# Mutations in a minibinder against metallothiol transferase FosB

The target was the metallothiol transferase FosB from Alkalicoccobacillus.

Target sequence: MIQGLGHITFSVTNMARSVRFYQAILGASPTVHGEKTAYFEVAGLWIALNLEDGIPRKDIYDSYTHVAFSVRSQDLTRLRLLLESIDADILPGRNRSVEGEGDSIYFRDPDGHLLEFHTGNITQRKEHYKKTNPSLLTNFND

Starting binder sequence: MTKKEKKERKKLKKRLKKNYKNFVKAVKALPDDPELNYNLIKGVGLYLITEYYEAIGDEKKAKKYSKKFSKQFAKVQAIQNQ

All structures and binding effects described here were computed rather than measured.

## Glutamine in place of Leu36, aspartate in place of Glu54

This mutant's affinity was estimated to be far lower than that of its parent, the starting design. Binder Leu36 had rested against target Arg78, and Glu54 had formed a salt bridge with target Arg20. The mutant could not be placed reliably, so its contacts offered no explanation.

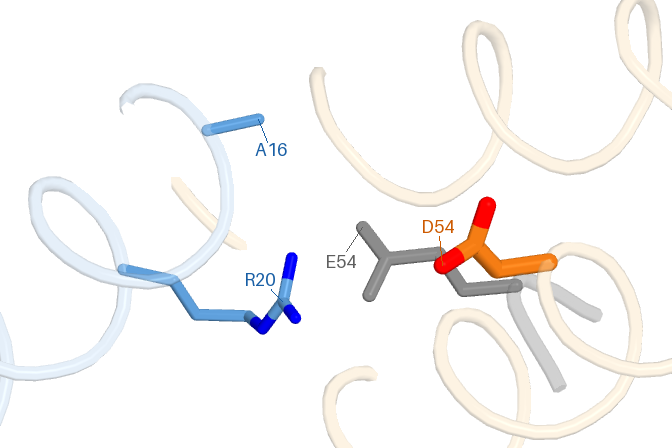
Aspartate in place of Glu54, overlaid on the parent's pose near target Ala16 and Arg20, with the old side chain gray, the new one orange and target residues blue. Only one of the repeated predictions is pictured each time, with dashes for its possible hydrogen bonds; a bond that most other predictions lack is treated as absent in the text.

## Isoleucine in place of Thr50, tyrosine in place of Glu51, histidine in place of Ser70

The model indicated that these mutations weakened the interface. Ile50 still lay against target Arg20, but Tyr51 lost the salt bridge to it. His70 exchanged hydrogen bonds to target Gln23 for contacts with Ser29 and Pro30. Either loss may have contributed.

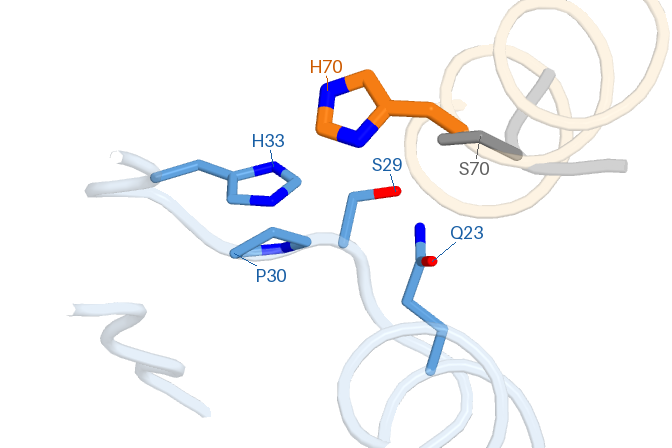
Histidine in place of Ser70, with target Gln23, Ser29, Pro30 and His33.

## Glycine in place of Asn22, isoleucine in place of Thr50, aspartate in place of Glu51

Our model estimated that this combination greatly diminished binding. Asn22 had hydrogen-bonded to target Asp87, while Thr50 and Glu51 had engaged target Arg20. No dependable complex emerged, leaving the cause unresolved.

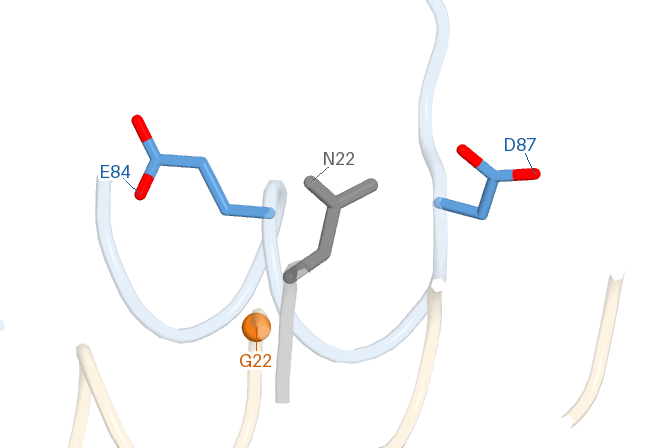
Glycine in place of Asn22, overlaid on the parent's pose near target Glu84 and Asp87.

## Alanine in place of Ser66, leucine in place of Phe69

In the predictions, this mutant behaved as a greatly improved binder, and it became the parent. In helix 3, Ala66 gave up a marginal contact with target Arg20, while Leu69 kept Arg20 but released Gln23 and Ala24. Binder Phe73 gained target Gly27 and Ala28. A smaller residue at 69, or alanine's helical preference, may have helped the helix settle.

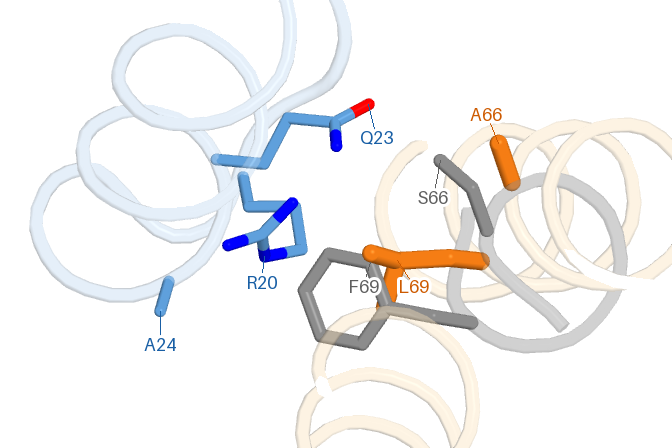
Leucine in place of Phe69 and alanine in place of Ser66, with target Arg20, Gln23 and Ala24.

## Glutamine in place of Glu51, tyrosine in place of Leu69, valine in place of Phe73

Affinity was estimated to be far below the parent's. Uncharged Gln51 only grazed target Arg20, and Val73 lost the ring's contacts with target Gln23 and Ala24. Tyr69 reached both of those residues, apparently without compensating.

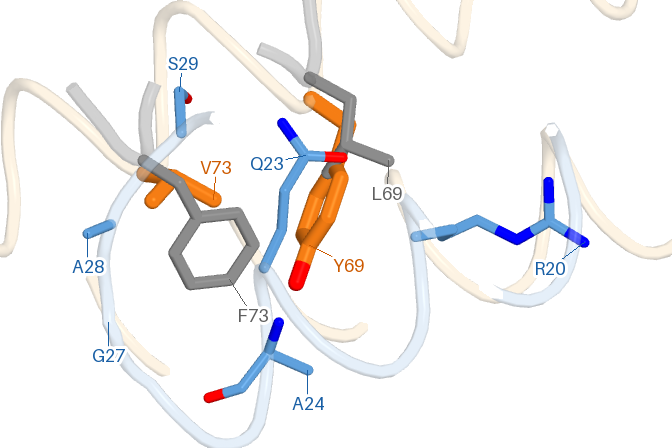
Valine in place of Phe73 and tyrosine in place of Leu69, with target Arg20, Gln23, Ala24, Gly27 and Ala28.

## Histidine in place of Pro31, tryptophan in place of Glu51

According to the model, this pair severely weakened the interface. The binder's loop residue Pro31 had touched target Arg78, and Glu51 had touched target Arg20. With no reliable placement, the loss could not be traced to particular contacts.

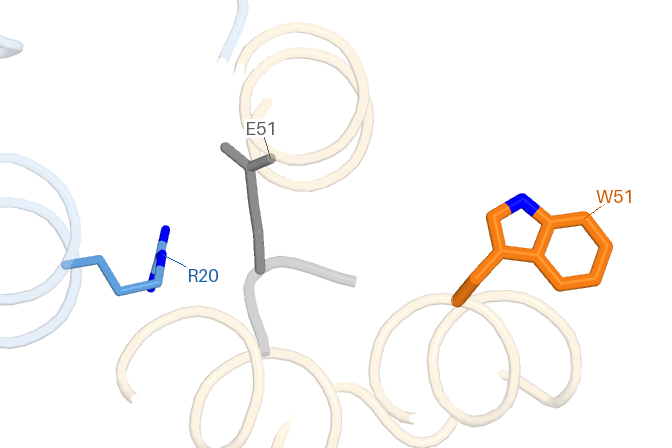
Tryptophan in place of Glu51, overlaid on the parent's pose near target Arg20.

## Aspartate in place of Leu30, isoleucine in place of Val44, phenylalanine in place of Tyr52

Our model estimated that these mutations boosted binding, and all three were carried forward. Asp30 turned a packing contact with target Arg78 into a salt bridge. In helix 2, the larger Ile44 settled against target Leu82, which valine had only brushed. Position 52 made no lasting contact before or after. Charge pairing and nonpolar packing were both plausible contributors.

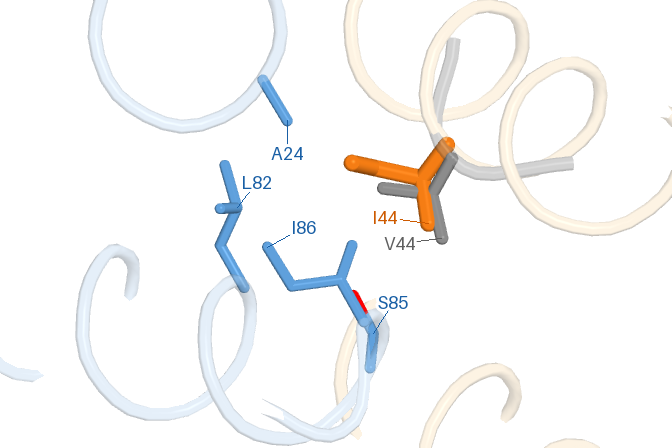
Isoleucine in place of Val44, with target Ala24, Leu82, Ser85 and Ile86.

## Leucine in place of Phe23, isoleucine in place of Ala74

This mutant was modelled as a compromised binder. Phe23 in helix 1 had covered target Leu81, Leu82 and Ser85, whereas leucine reached only Ser85. Position 74 remained at the fringe of target Ser29, so reduced nonpolar contact at 23 seemed the likelier cause.

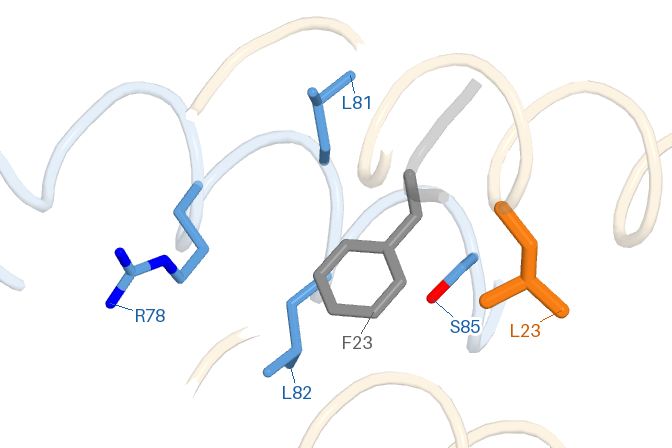
Leucine in place of Phe23, with target Arg78, Leu81, Leu82 and Ser85.

## Serine in place of Asp30, histidine in place of Gln77

Estimated affinity was close to that of the parent, which was retained. Ser30 lost the salt bridge to target Arg78. His77 traded hydrogen bonds to target Ser29 and Glu41 for a backbone bond with Gly27 and contact with Val42. The bridge was apparently dispensable, or its loss was offset.

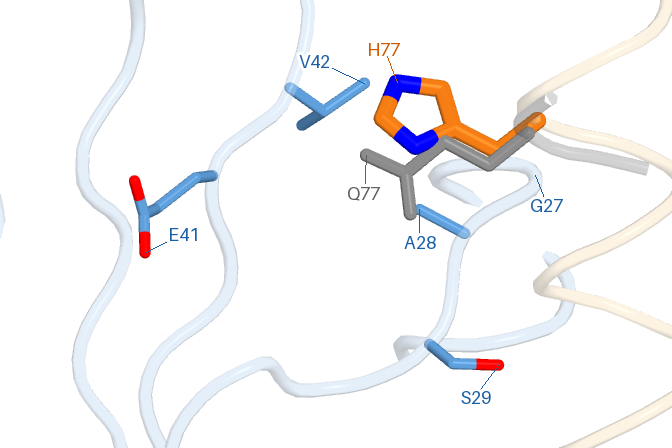
Histidine in place of Gln77, with target Gly27, Ala28, Ser29, Glu41 and Val42.

## Glycine in place of Asn22, alanine in place of Ile44, tyrosine in place of Phe73

The model indicated that these mutations left interface strength intact, and the parent stayed. Tyr73 preserved the ring's contacts with target Gln23, Ala24, Gly27 and Ala28, and position 22 remained peripheral. Ala44 and binder Phe23 lost their hold on target Leu82, perhaps balanced by binder Lys18 engaging target Glu84 and Asp87.

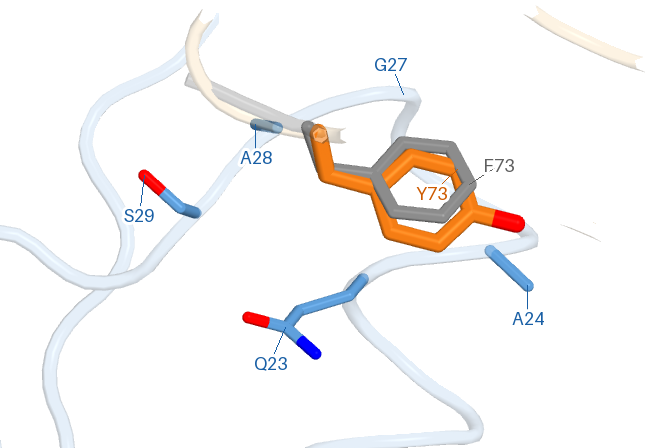
Tyrosine in place of Phe73, with target Gln23, Ala24, Gly27 and Ala28.

## Methionine in place of Phe23, glutamine in place of Leu40, leucine in place of Phe73

Our model estimated that this set sharply diminished binding. Met23 lost target Leu81, Leu82 and Ser85, and Leu73 lost target Ala24 and Gly27. Removing two broad aromatic surfaces probably outweighed the new hydrogen bond from Gln40 to target Arg78.

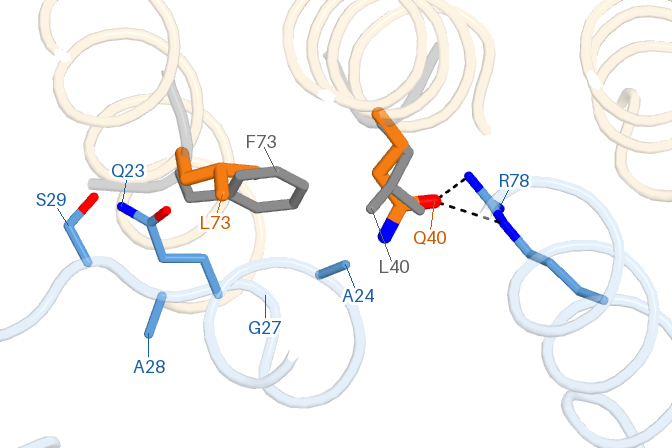
Leucine in place of Phe73 and glutamine in place of Leu40, with target Gln23, Ala24, Gly27, Ala28 and Arg78.

## Tryptophan in place of Arg15, isoleucine in place of Leu16, leucine in place of Glu51

This mutant behaved computationally as a severely compromised binder. Arg15 and Glu51 had formed salt bridges with target Asp87 and Arg20, respectively, and Leu16 had touched Asp87. Uncharged replacements could not supply those bridges, although no trustworthy complex was available to confirm this explanation.

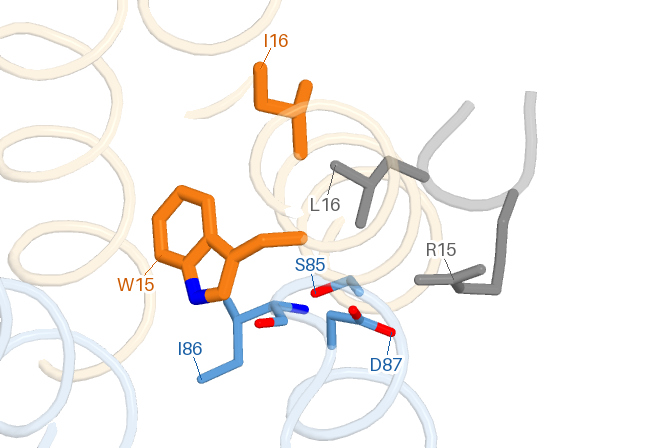
Tryptophan in place of Arg15 and isoleucine in place of Leu16, overlaid on the parent's pose near target Ser85, Ile86 and Asp87.

## Phenylalanine in place of Ile41, alanine in place of Ile44, aspartate in place of Glu51

Affinity was estimated to be higher than the parent's, and this mutant became the new parent. Unlike isoleucine, Phe41 reached target Leu81 and Leu82, while Ala44 receded and Asp51 kept the salt bridge to target Arg20. Binder Phe23 lost its contacts, and Lys18 engaged target Glu84 and Asp87. That exchange had also occurred in the earlier Ala44 mutant without a predicted gain, which suggested, without isolating it, a benefit from the new ring.

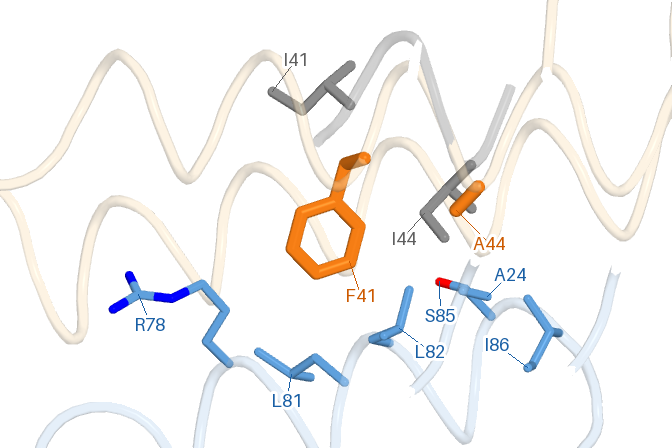
Alanine in place of Ile44 and phenylalanine in place of Ile41, with target Leu81, Leu82, Ser85 and Ile86.

## Isoleucine in place of Asn22, lysine in place of Ser70

The model found the interface about as strong as before, and neither mutation was kept. Ile22 replaced hydrogen bonds to target Leu81 and Ser85 with broader packing. Lys70 exchanged a hydrogen bond to target Gln23 for one to His33. These trades may have roughly cancelled.

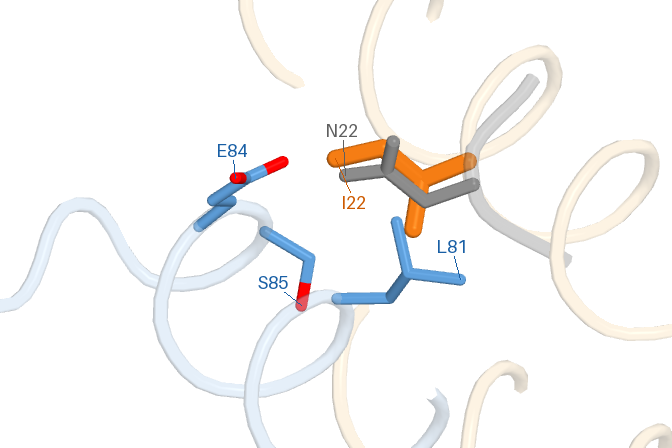
Isoleucine in place of Asn22, with target Leu81, Glu84 and Ser85.

## Leucine in place of Phe41, lysine in place of Leu48, glycine in place of Ser70

Our model estimated that these mutations did not appreciably change binding, so the parent remained. Leu41 lost target Leu81 and Leu82, and Gly70 lost target Gln23. Lys48 touched target Ile86 and took over the Asp87 salt bridge from binder Lys18. Together with new helix 1 hydrogen bonds, this may have offset the losses.

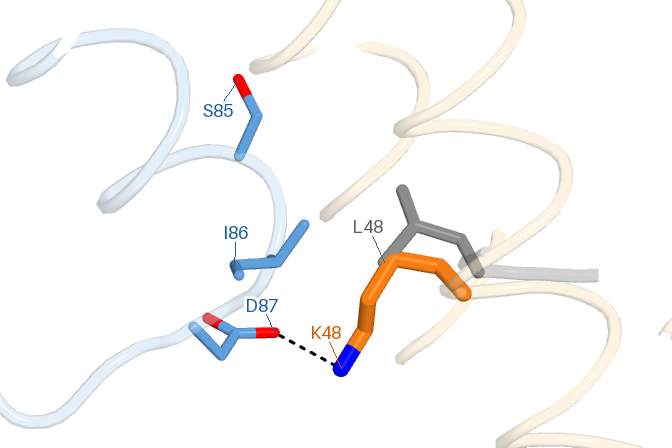
Lysine in place of Leu48, with target Ser85, Ile86 and Asp87.

## Glutamine in place of Asn37, glutamine in place of Phe73, histidine in place of Val76

This mutant was predicted to behave as a much poorer binder. Gln37 still hydrogen-bonded to target Arg78, and His76 still met target Gly27. Gln73 gained a hydrogen bond to the backbone of target Gln23 but lost Ala24 and Gly27, again suggesting that the ring mattered.

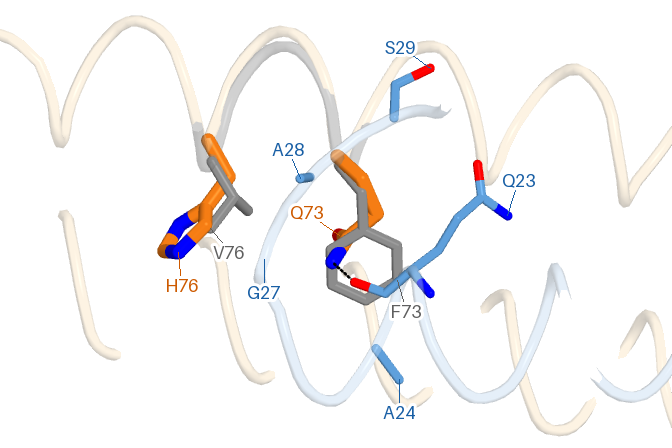
Glutamine in place of Phe73 and histidine in place of Val76, with target Gln23, Ala24, Gly27 and Ala28.

## Asparagine in place of Asp30, isoleucine in place of Val76

Affinity was estimated to be near the parent's, and the mutant was not adopted. Asn30 gave up the salt bridge to target Arg78 but still touched it and hydrogen-bonded to the backbone of target Gln74. Removing a negative charge near target Asp75 may also have compensated. Ile76 met target Gly27 as valine had.

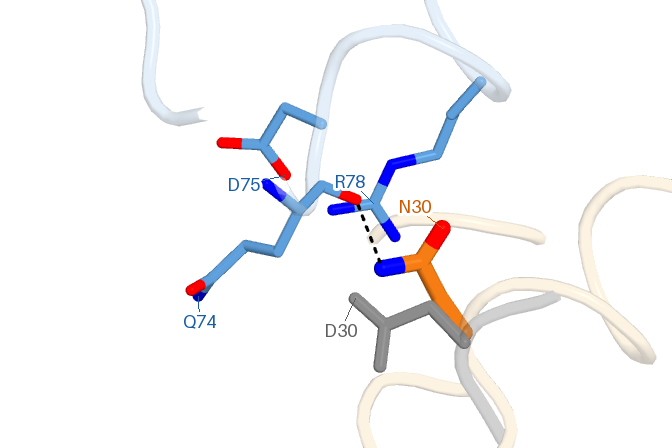
Asparagine in place of Asp30, with target Gln74, Asp75 and Arg78.

## Threonine in place of Asn22, valine in place of Ala26, tyrosine in place of Ser70

In the model, these mutations left interface strength essentially unchanged, and the parent was kept. Thr22 lost hydrogen bonds to target Leu81 and Ser85, and Tyr70 lost the one to target Gln23. New packing, by Val26 against target Arg78 and Leu81 and by Tyr70 against target Ser29 and Pro30, possibly made up the difference.

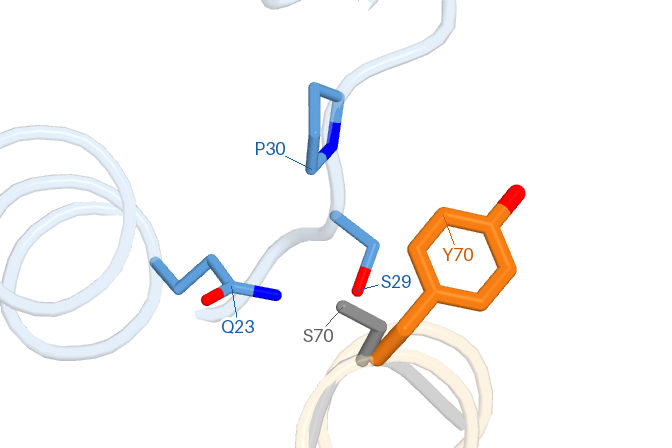
Tyrosine in place of Ser70, with target Gln23, Ser29 and Pro30.

## Leucine in place of Asp30, glutamate in place of Asp51, isoleucine in place of Leu69

Our model estimated that this combination greatly reduced binding. Leu30 lost target Arg78, Glu51 touched target Arg20 without a salt bridge, and Ile69 spread onto target Gln23 and Ala24 in a shifted pose. Since Leu30 and Glu51 had both served in earlier parents, the β-branched Ile69 was a plausible but unproven cause.

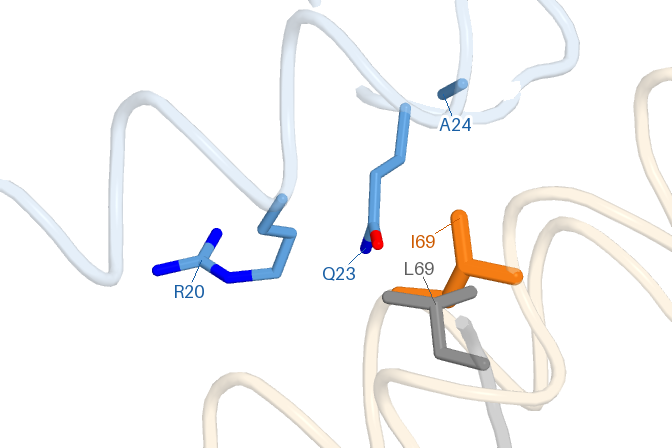
Isoleucine in place of Leu69, with target Arg20, Gln23 and Ala24.

## Final design and target preferences

The best design was the mutant that introduced Phe41, Ala44 and Asp51, having inherited Asp30, Phe52, Ala66 and Leu69. It was predicted to bind far better than the starting design, with a confidently modelled interface.

Final binder sequence: MTKKEKKERKKLKKRLKKNYKNFVKAVKADPDDPELNYNLFKGAGLYLITDFYEAIGDEKKAKKYAKKLSKQFAKVQAIQNQ

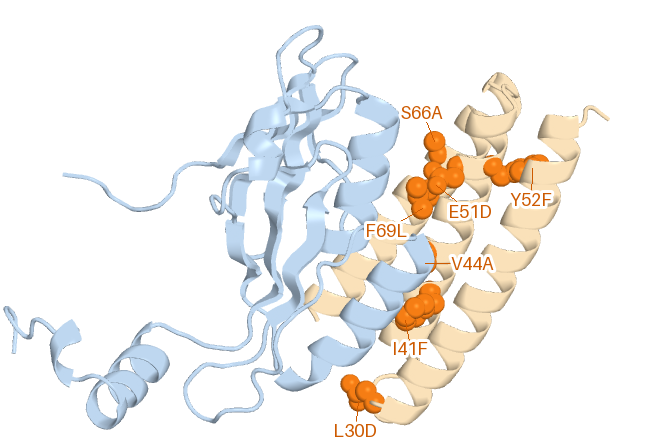
The final complex, with the target pale blue, the binder pale orange and side chains that differ from the start as orange spheres.

Because mutations always came in groups, preferences at single positions remained inferences. In binder helix 3, the predictions favored an aromatic ring at 73 over target Gln23, Ala24, Gly27 and Ala28, and leucine at 69 together with alanine at 66. In helix 2, they favored acidic residues at 51 and 54 beside target Arg20.

Each improved parent covered target Leu81 or Leu82 with nonpolar side chains, a role filled finally by binder Leu40 and Phe41, although losing that ring was tolerated when other contacts formed. Basic binder residues at 15 and 18, or at 48, suited target Asp87. Near target Arg78, binder position 30 accepted aspartate, asparagine or serine, while positions 22 and 70 tolerated varied side chains.

The predictions disfavored combinations that removed the ring at 73, neutralized position 51, put tyrosine or isoleucine at 69, or replaced Phe23 while it covered the target's leucines.